Designing a minibinder for a bacterial class II aldolase/adducin domain

How can a small protein cover an oily patch while accommodating the charges around it? This site, on a bacterial class II aldolase/adducin N-terminal domain-containing protein, mixes exposed leucine and methionine with acidic and basic side chains. The binder offers two helices within 64 residues.

Target: MLLERERRQVAEYGRMLLMEGLTKGTSGNLSVIDRNRQLVAIKPSAVEYLEALPEDVAVVDLEGRQVEGPWKPSSEMPMHLALYRERPDIGAVIHTHSPFATTFACLEREIPPVHYLVAIAGPQVPCVPYAPFGSDALAESAAEGIGCGKALLLAHHGLVTVGADMAEAFSVAQAVEFVAEIAWRVSCVAMPPVLSSEQLEDALRRMSGYGRSTRAGEEGS

Starting binder: MKKELKKELKSFLRNAFESLVDAKQFLKRNAGKVSVEEFYSLKNAIDEGMEGIMDLFIEVRKAR

A model of the two together, with the target as the first chain:
């Protein structure tokens, strides 16, 4: 099976998105690139996460031509490919309609940095203007808007996260949704006080290795 | 198996899965009210249930 490891990751992390409540039904999509082969494993458009197997996952080239798989790729494929072209360091892309990140997307606002965990998403989680799903305009907007960060909001649509691999893209999706919920709750009672850029940078350094702690038992628990 | 029966079984399985997601989110929001051992025991049991439902969903998809 072509890209067997990458297709297995798409199926498995798609299930994990459901299990963590980050997506429902067939909404959202995710992909993994093999840079050596210049091929992308991407969620199929017609298969529910609950029943997706690795053989259901589509394989496409960087021009969007399908190479393998019984189902058409996600209609959001143009956006995934644009992100891979924009940043060679991106190895995985996740797109969700998770409710709290999407709340800020519908407000057309950045998620205010009320909690230090959002620092793994970069200096900010910006919101790019509305464009129709599956359009080249949306793909261009996302590629321009991601900058050097790992997350952005699509106005009136949802969240996009990226990472060097699927584990990172997934961790960013979890952190952004977690902080978005807190930001929404704080905003309901007050103008949210936020962390400074220096405080976020310090938090990121501590999380990324200089004072890094191992989260023992997190997977097995 | 008739197409209508498959549709109904998948609907029940989807509802059961969503209920477990809700239960997991409830457990996480109340993590401070249980011991660390109880939290991880319950979280792991819920995750296993969700995986079992996914396996059942696949079996219904494959059924003739």
């Amino acid at each position: 099976m072509l890209l067997e490891r990458e297709r297995r990751q798409v199926a498995e992390y798609g299930r994990m998105l459901l299990m963590e409540g980050l997506t429902k039904g067939t909404s959202g999509n995710l992909s993994v690139i093999d840079r050596n082969r210049q091929l992308v494993a991407i969620k199929p458009s017609a298969v529910e996460y609950l029943e997706a197997l690795p053989e259901d996952v589509a394989v496409v080239d960087l021009e969007g031509r399908q190479v393998e798989g019984p189902w058409k790729p996600s209609s959001e494929m143009p956006m995934h490919l644009a992100l891979y072209r924009e940043r060679p360091d991106i190895g995985a892309v996740i797109h969700t309609h998770s409710p709290f990140a999407t709340t800020f997307a519908c407000l057309e606002r950045e998620i205010p940095p009320v909690h230090y965990l959002v620092a793994i998403a970069g200096p900010q989680v910006p919101c790019v203007p509305y464009a129709p799903f599956g359009s080249d305009a949306l793909a261009e907007s996302a590629a321009e808007g991601i900058g050097c960060g790992k997350a952005l909001l699509l106005a009136h649509h949802g969240l996009v996260t990226v990472g060097a691999d699927m584990a990172e893209a997934f961790s960013v999706a979890q952190a952004v949704e977690f902080v978005a919920e807190i930001a929404w709750r704080v905003s309901c009672v007050a103008m949210p006080p936020v962390l400074s850029s220096e405080q976020l940078e310090d938090a990121l350094r501590r999380m990324s290795g200089y004072g890094r702690s191992t989260r023992a038992g997190e997977e097995g628990s | 198996m008739k197409k209508e029966l498959k549709k109904e079984l998948k609907s029940f399985l989807r509802n059961a899965f969503e209920s477990l997601v809700d239960a997991k989110q409830f457990l996480k929001r109340n993590a401070g009210k249980v011991s660390v051992e109880e939290f991880y025991s319950l979280k792991n049991a819920i995750d296993e249930g969700m995986e079992g439902i996914m396996d059942l969903f696949i079996e219904v998809r494959k059924a003739r």

Every structure here is modelled, and every effect comes from a computed assessment of the interface rather than a measurement. Each trial modifies the best design so far and is compared with it. Target residues are always marked as such, and all others belong to the binder.

What do F17Y and K43R do in trial 1? F17, on the first helix, rests against target L18, M19 and L50, while K43 has no lasting contact. Prediction: affinity decreases. Y17 loses target M19, and the salt bridges from K24 and K28 to target E20 disappear. The added hydroxyl may suit this oily patch poorly.

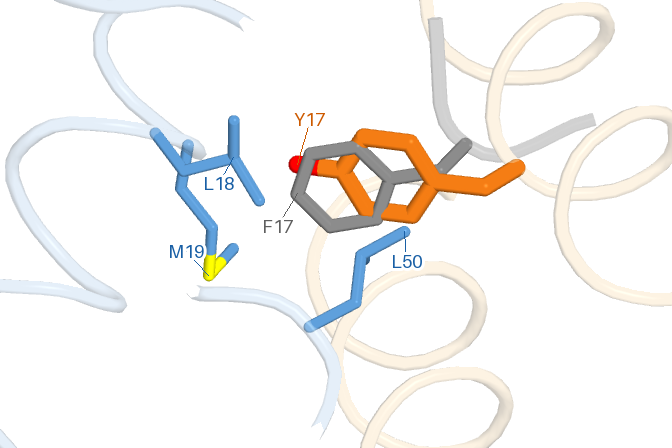
F17Y beside target L18, M19 and L50, with the old side chain gray, the new one orange and target residues blue. In every panel, a dashed line is a polar contact in that particular model; only those that persist from model to model count as bonds in the text.

Trial 2 combines F17N, M54I and R61E. Besides F17's patch, this involves M54, which lies against target R15, M19 and L50, and R61, which hydrogen bonds to the target E51 backbone and pairs with target D56. What follows? Prediction: affinity falls sharply. No reliable placement emerges. Lost nonpolar surface and an acid facing acids are both plausible causes.

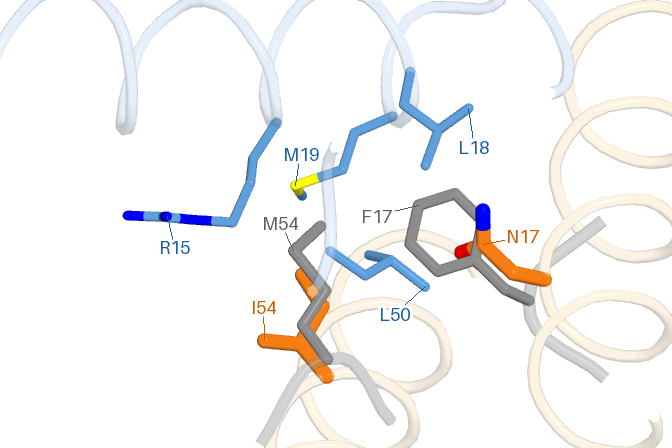
M54I and F17N near target R15, L18, M19 and L50.

How do R14K and R61Q fare in trial 3? R14 pairs with target E48 and leans on target L50, while R61 engages target E51 and D56. Prediction: the variant ranks lower. Its position is uncertain, but lysine's shorter reach or glutamine's lack of charge could weaken these pairings.

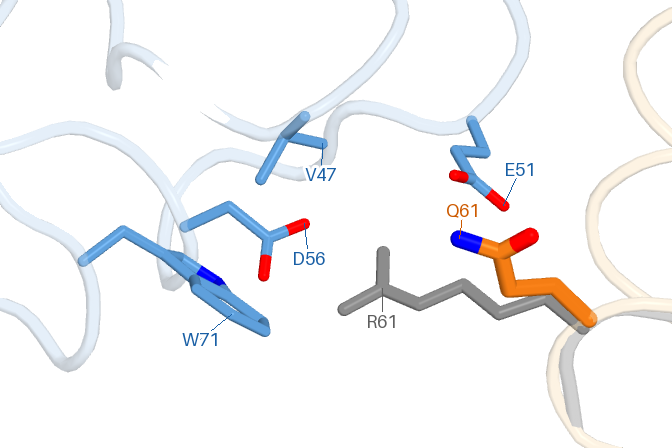
R61Q, laid onto the earlier design's pose, near target V47, E51, D56 and W71.

Trial 4 brings R14E, Q25W and K62R. R14 is again the partner of target E48, Q25 hydrogen bonds to the target E20 backbone, and K62 grazes target L53. Which way does this go? Prediction: a weaker binder is expected. The model settles on no arrangement, and repulsion between E14 and target E48 may contribute.

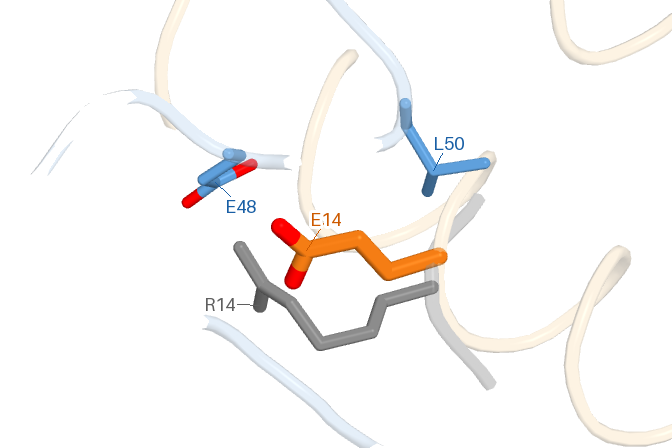
R14E near target E48 and L50.

What about R14Y, D47N and M50I in trial 5? R14 meets target E48 and L50, and D47 and M50 both touch target M19. Prediction: the calculation disfavors them. The binding geometry is again unclear. Every R14 replacement has accompanied a decline, which suggests a role for arginine, though none is tested alone.

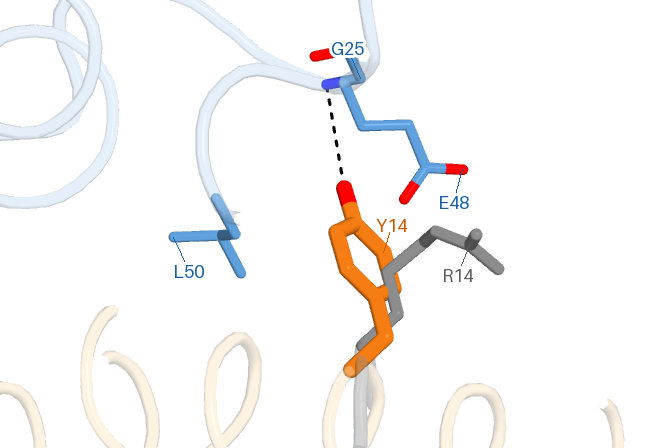
R14Y near target G25, E48 and L50.

In trial 6, K28M replaces a salt bridge partner of target E20, and E51L replaces an acid lying against target M19. What is the net effect? Prediction: affinity is essentially unchanged. M28 loses steady contact, while L51 still touches target M19. Either both changes matter little or they offset each other.

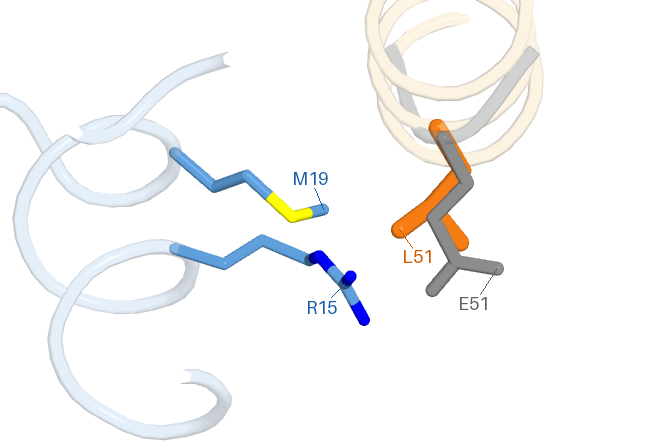
E51L near target R15 and M19.

Trial 7 makes F17W, F57L and R61A. F17 covers target L18, M19 and L50, F57 lies along target E48, L50 and E51, and R61 reaches target E51 and D56. How does the design respond? Prediction: it ranks much lower. No trustworthy complex results. Tryptophan may crowd the patch, and alanine cannot supply arginine's polar bonds.

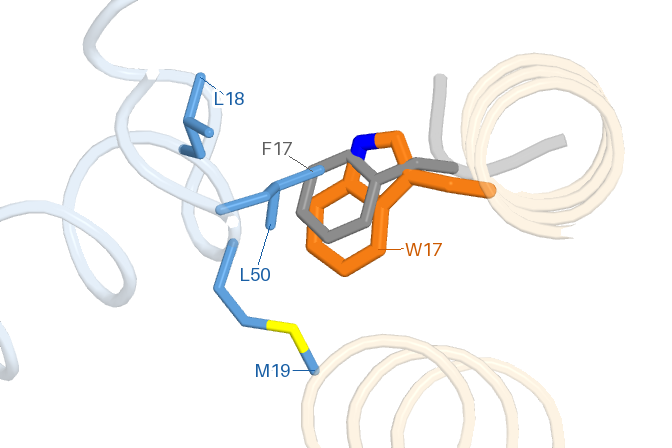
F17W near target L18, M19 and L50.

What do E51W and I58V do in trial 8? Binder E51 touches target M19, and I58 touches target E51 and L53. Prediction: affinity rises, and both substitutions are kept. W51 covers target R15 as well as M19, while V58 retains isoleucine's partners. The broad indole, suited to lying against arginine and methionine, is the likelier contributor.

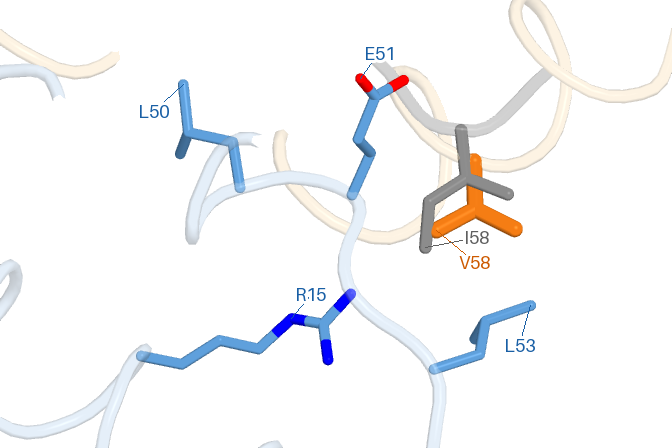
I58V near target R15, L50, E51 and L53.

Trial 9 pairs M54F with F57A. M54 meets target R15, M19 and L50, and F57 meets target E48, L50 and E51. What comes of moving the aromatic ring? Prediction: a stronger binder is expected, and this becomes the best design so far. F54 keeps methionine's partners, A57 gives up target E48, and K24 gains a hydrogen bond to the target M19 backbone. A rigid ring with a small neighbor may let the helix sit more snugly.

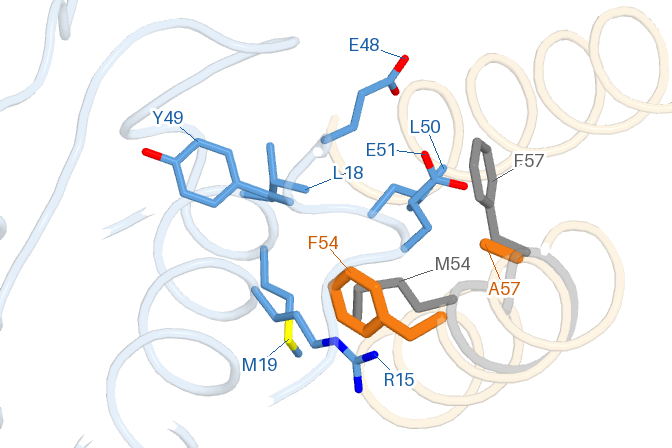
M54F and F57A among target R15, L18, M19, E48, L50 and E51.

What happens with F12Y, F17V and V36K in trial 10? Only F17 has steady contacts, with target L18, M19 and L50. Prediction: affinity increases, and all three are carried forward. V17 only brushes target L50, but V21 now reaches target M19 and K10 lies against target L50 and E51. With F54 present, a small nonpolar residue at 17 may let the first helix settle closer, although the other substitutions could contribute.

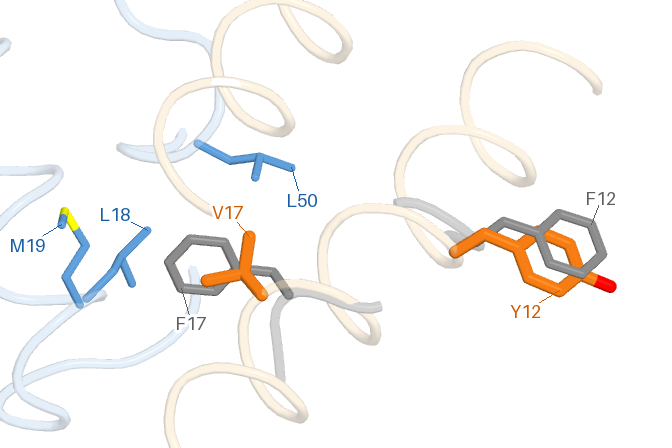
F17V and F12Y, with target L18, M19 and L50.

Trial 11 introduces M50L, A57N and K62D, at residues that touch target M19, touch target L50 and skim target L53, respectively. What results? Prediction: affinity drops steeply. Binder L50 and N57 keep those partners, but D62 makes no lasting contact, K10 loses target E48 and L50, and V58 loses target E51. A larger polar residue at 57, or an added acid near an acidic loop, may unsettle the fit.

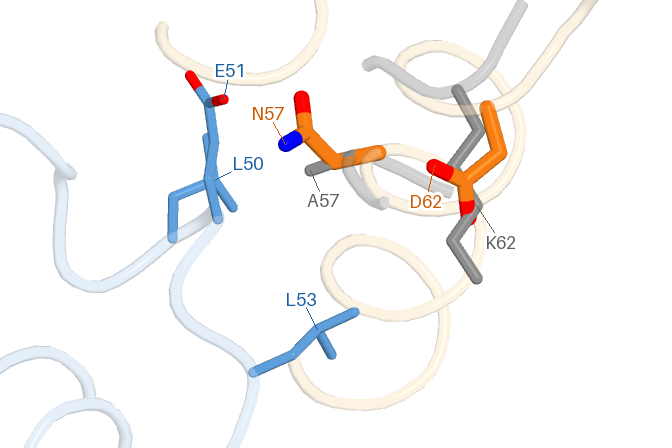
A57N and K62D near target L50, E51 and L53.

How do K28R and W51L compare in trial 12? K28 pairs with target E20, and W51 now spans target R15, M16 and M19. Prediction: the pair is disfavored. R28 preserves the salt bridge, whereas L51 reaches only target M19, pointing to lost coverage as the cause.

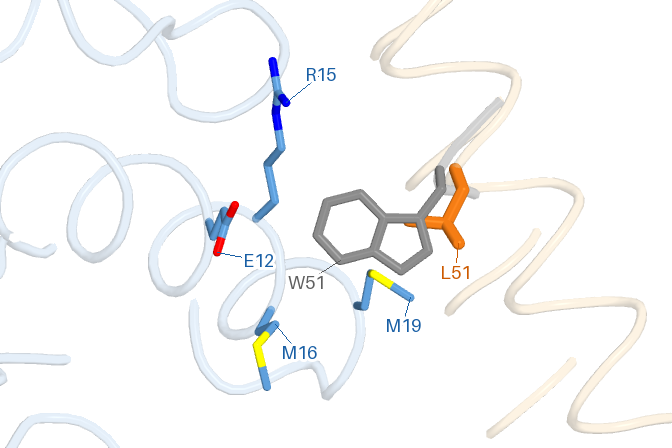
W51L near target E12, R15, M16 and M19.

Trial 13 joins I46L, at a position without steady contact, to W51E, at the ring covering target R15, M16 and M19. What is the effect? Prediction: affinity falls. Binder E51 scarcely reaches target M19 and forms no salt bridge with target R15, suggesting that surface matters more here than charge.

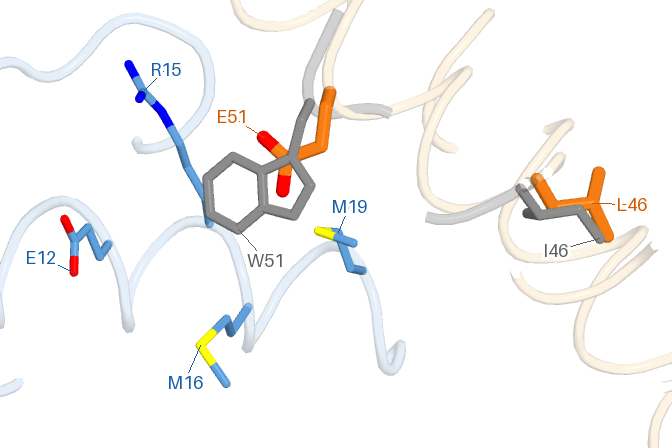
W51E and I46L, with target E12, R15, M16 and M19.

Trial 14 tries K3E, D47N and W51L. K3 has no steady partner, D47 touches target M19 close to the like-charged target E20, and W51 spans target R15, M16 and M19. Where does the balance lie? Prediction: the design ranks lower. N47 keeps target M19 without the charge conflict, but L51 again loses target R15 and M16. Any electrostatic relief seems too small to compensate.

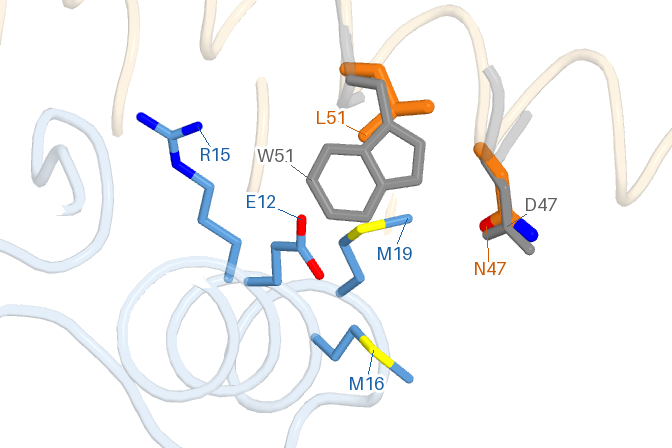
W51L and D47N near target E12, R15, M16 and M19.

What do K10R, L13S and E18K bring in trial 15? K10 bridges target E48 and E51 and rests on target L50, while L13 and E18 lightly touch target L50 and K24, respectively. Prediction: affinity decreases. R10 keeps the salt bridges but loses lysine's nonpolar contacts, S13 meets target L50, and K18 has no steady partner. Poorer packing at 10 is one possible reason.

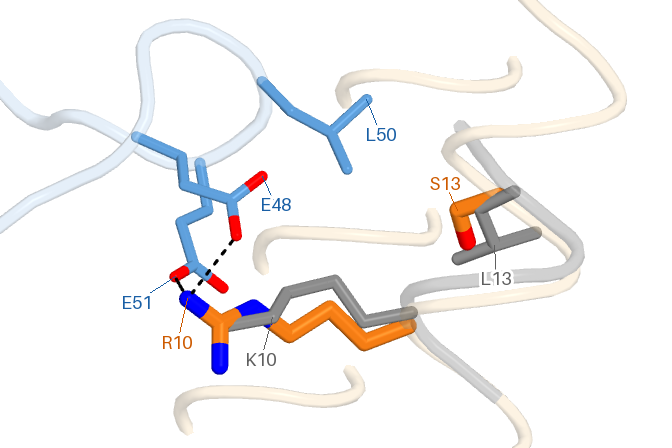
K10R and L13S near target E48, L50 and E51.

Trial 16 makes D22A and L42I, where neither original residue steadily touches the target. Does it matter? Prediction: the ranking holds about level, and neither is kept. Both new residues stay clear of the target, which probably explains the tolerance.

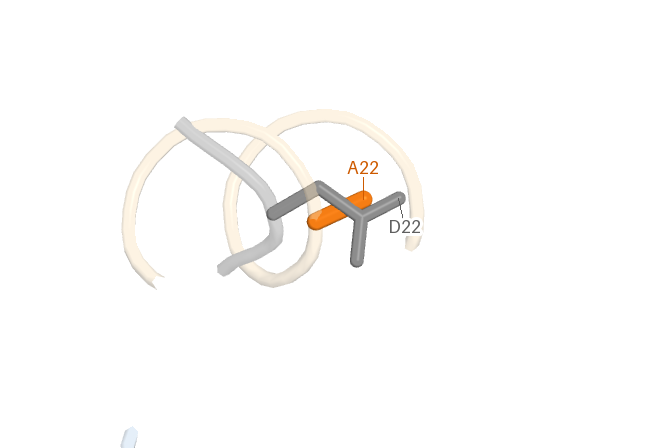
D22A, with no target residue close enough to be drawn.

What do Q25Y and V58M do in trial 17? Q25 grazes target E20, and V58 sits against target E51 and L53. Prediction: a weaker binder is expected. Y25 gains hydrogen bonds to target E181 and R185, and M58 keeps valine's partners, so the contacts do not explain the decline.

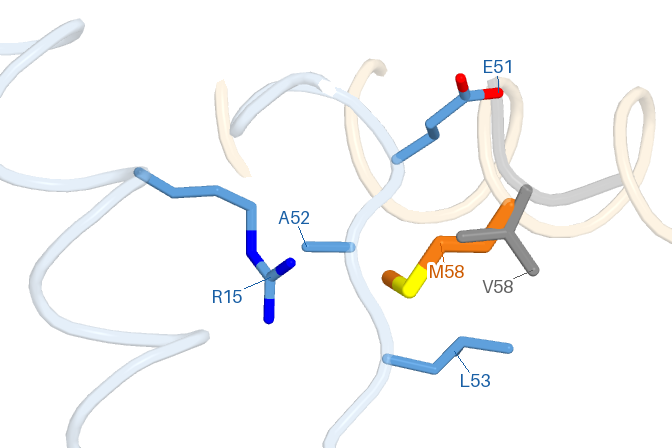
V58M near target R15, E51, A52 and L53.

The overall best is the design from trial 10, which carries F12Y, F17V, V36K, E51W, M54F, F57A and I58V. It has a confidently modelled interface and is predicted to bind far more strongly than the start.

Final binder: MKKELKKELKSYLRNAVESLVDAKQFLKRNAGKVSKEEFYSLKNAIDEGMWGIFDLAVEVRKAR

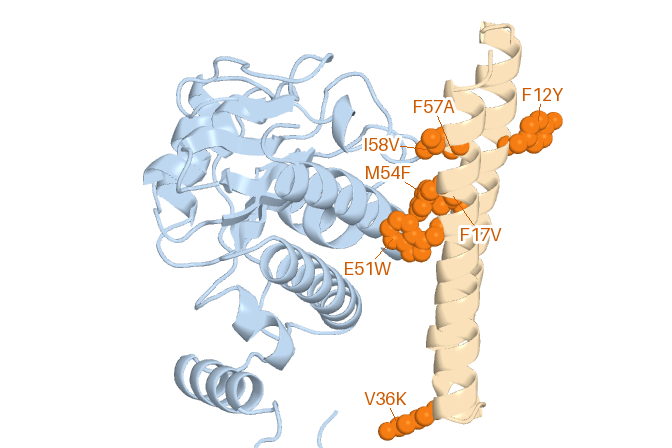
The final complex, with the target pale blue, the binder pale orange and the side chains that differ from the start as orange spheres.

The predictions favor a nonpolar center built around target M19 and L50. Tryptophan at 51 covers target R15, M16 and M19 and is the best supported choice. Phenylalanine at 54 spans target R15, L18, M19 and L50, while V21 and M50 flank target M19. Alongside these, small nonpolar residues are favored at 17, 57 and 58.

Around that center, the calculation favors positive charges facing the target's acids: K10 toward target E48 and E51, R14 toward target E48, R61 toward target D56 and the target E51 backbone, and K24 and the seemingly more dispensable K28 toward target E20. It disfavors designs that replace R14 or R61, shrink W51, put polar or larger aromatic residues at 17, or put asparagine at 57. Because these substitutions all come in combinations, the role of each position remains an inference.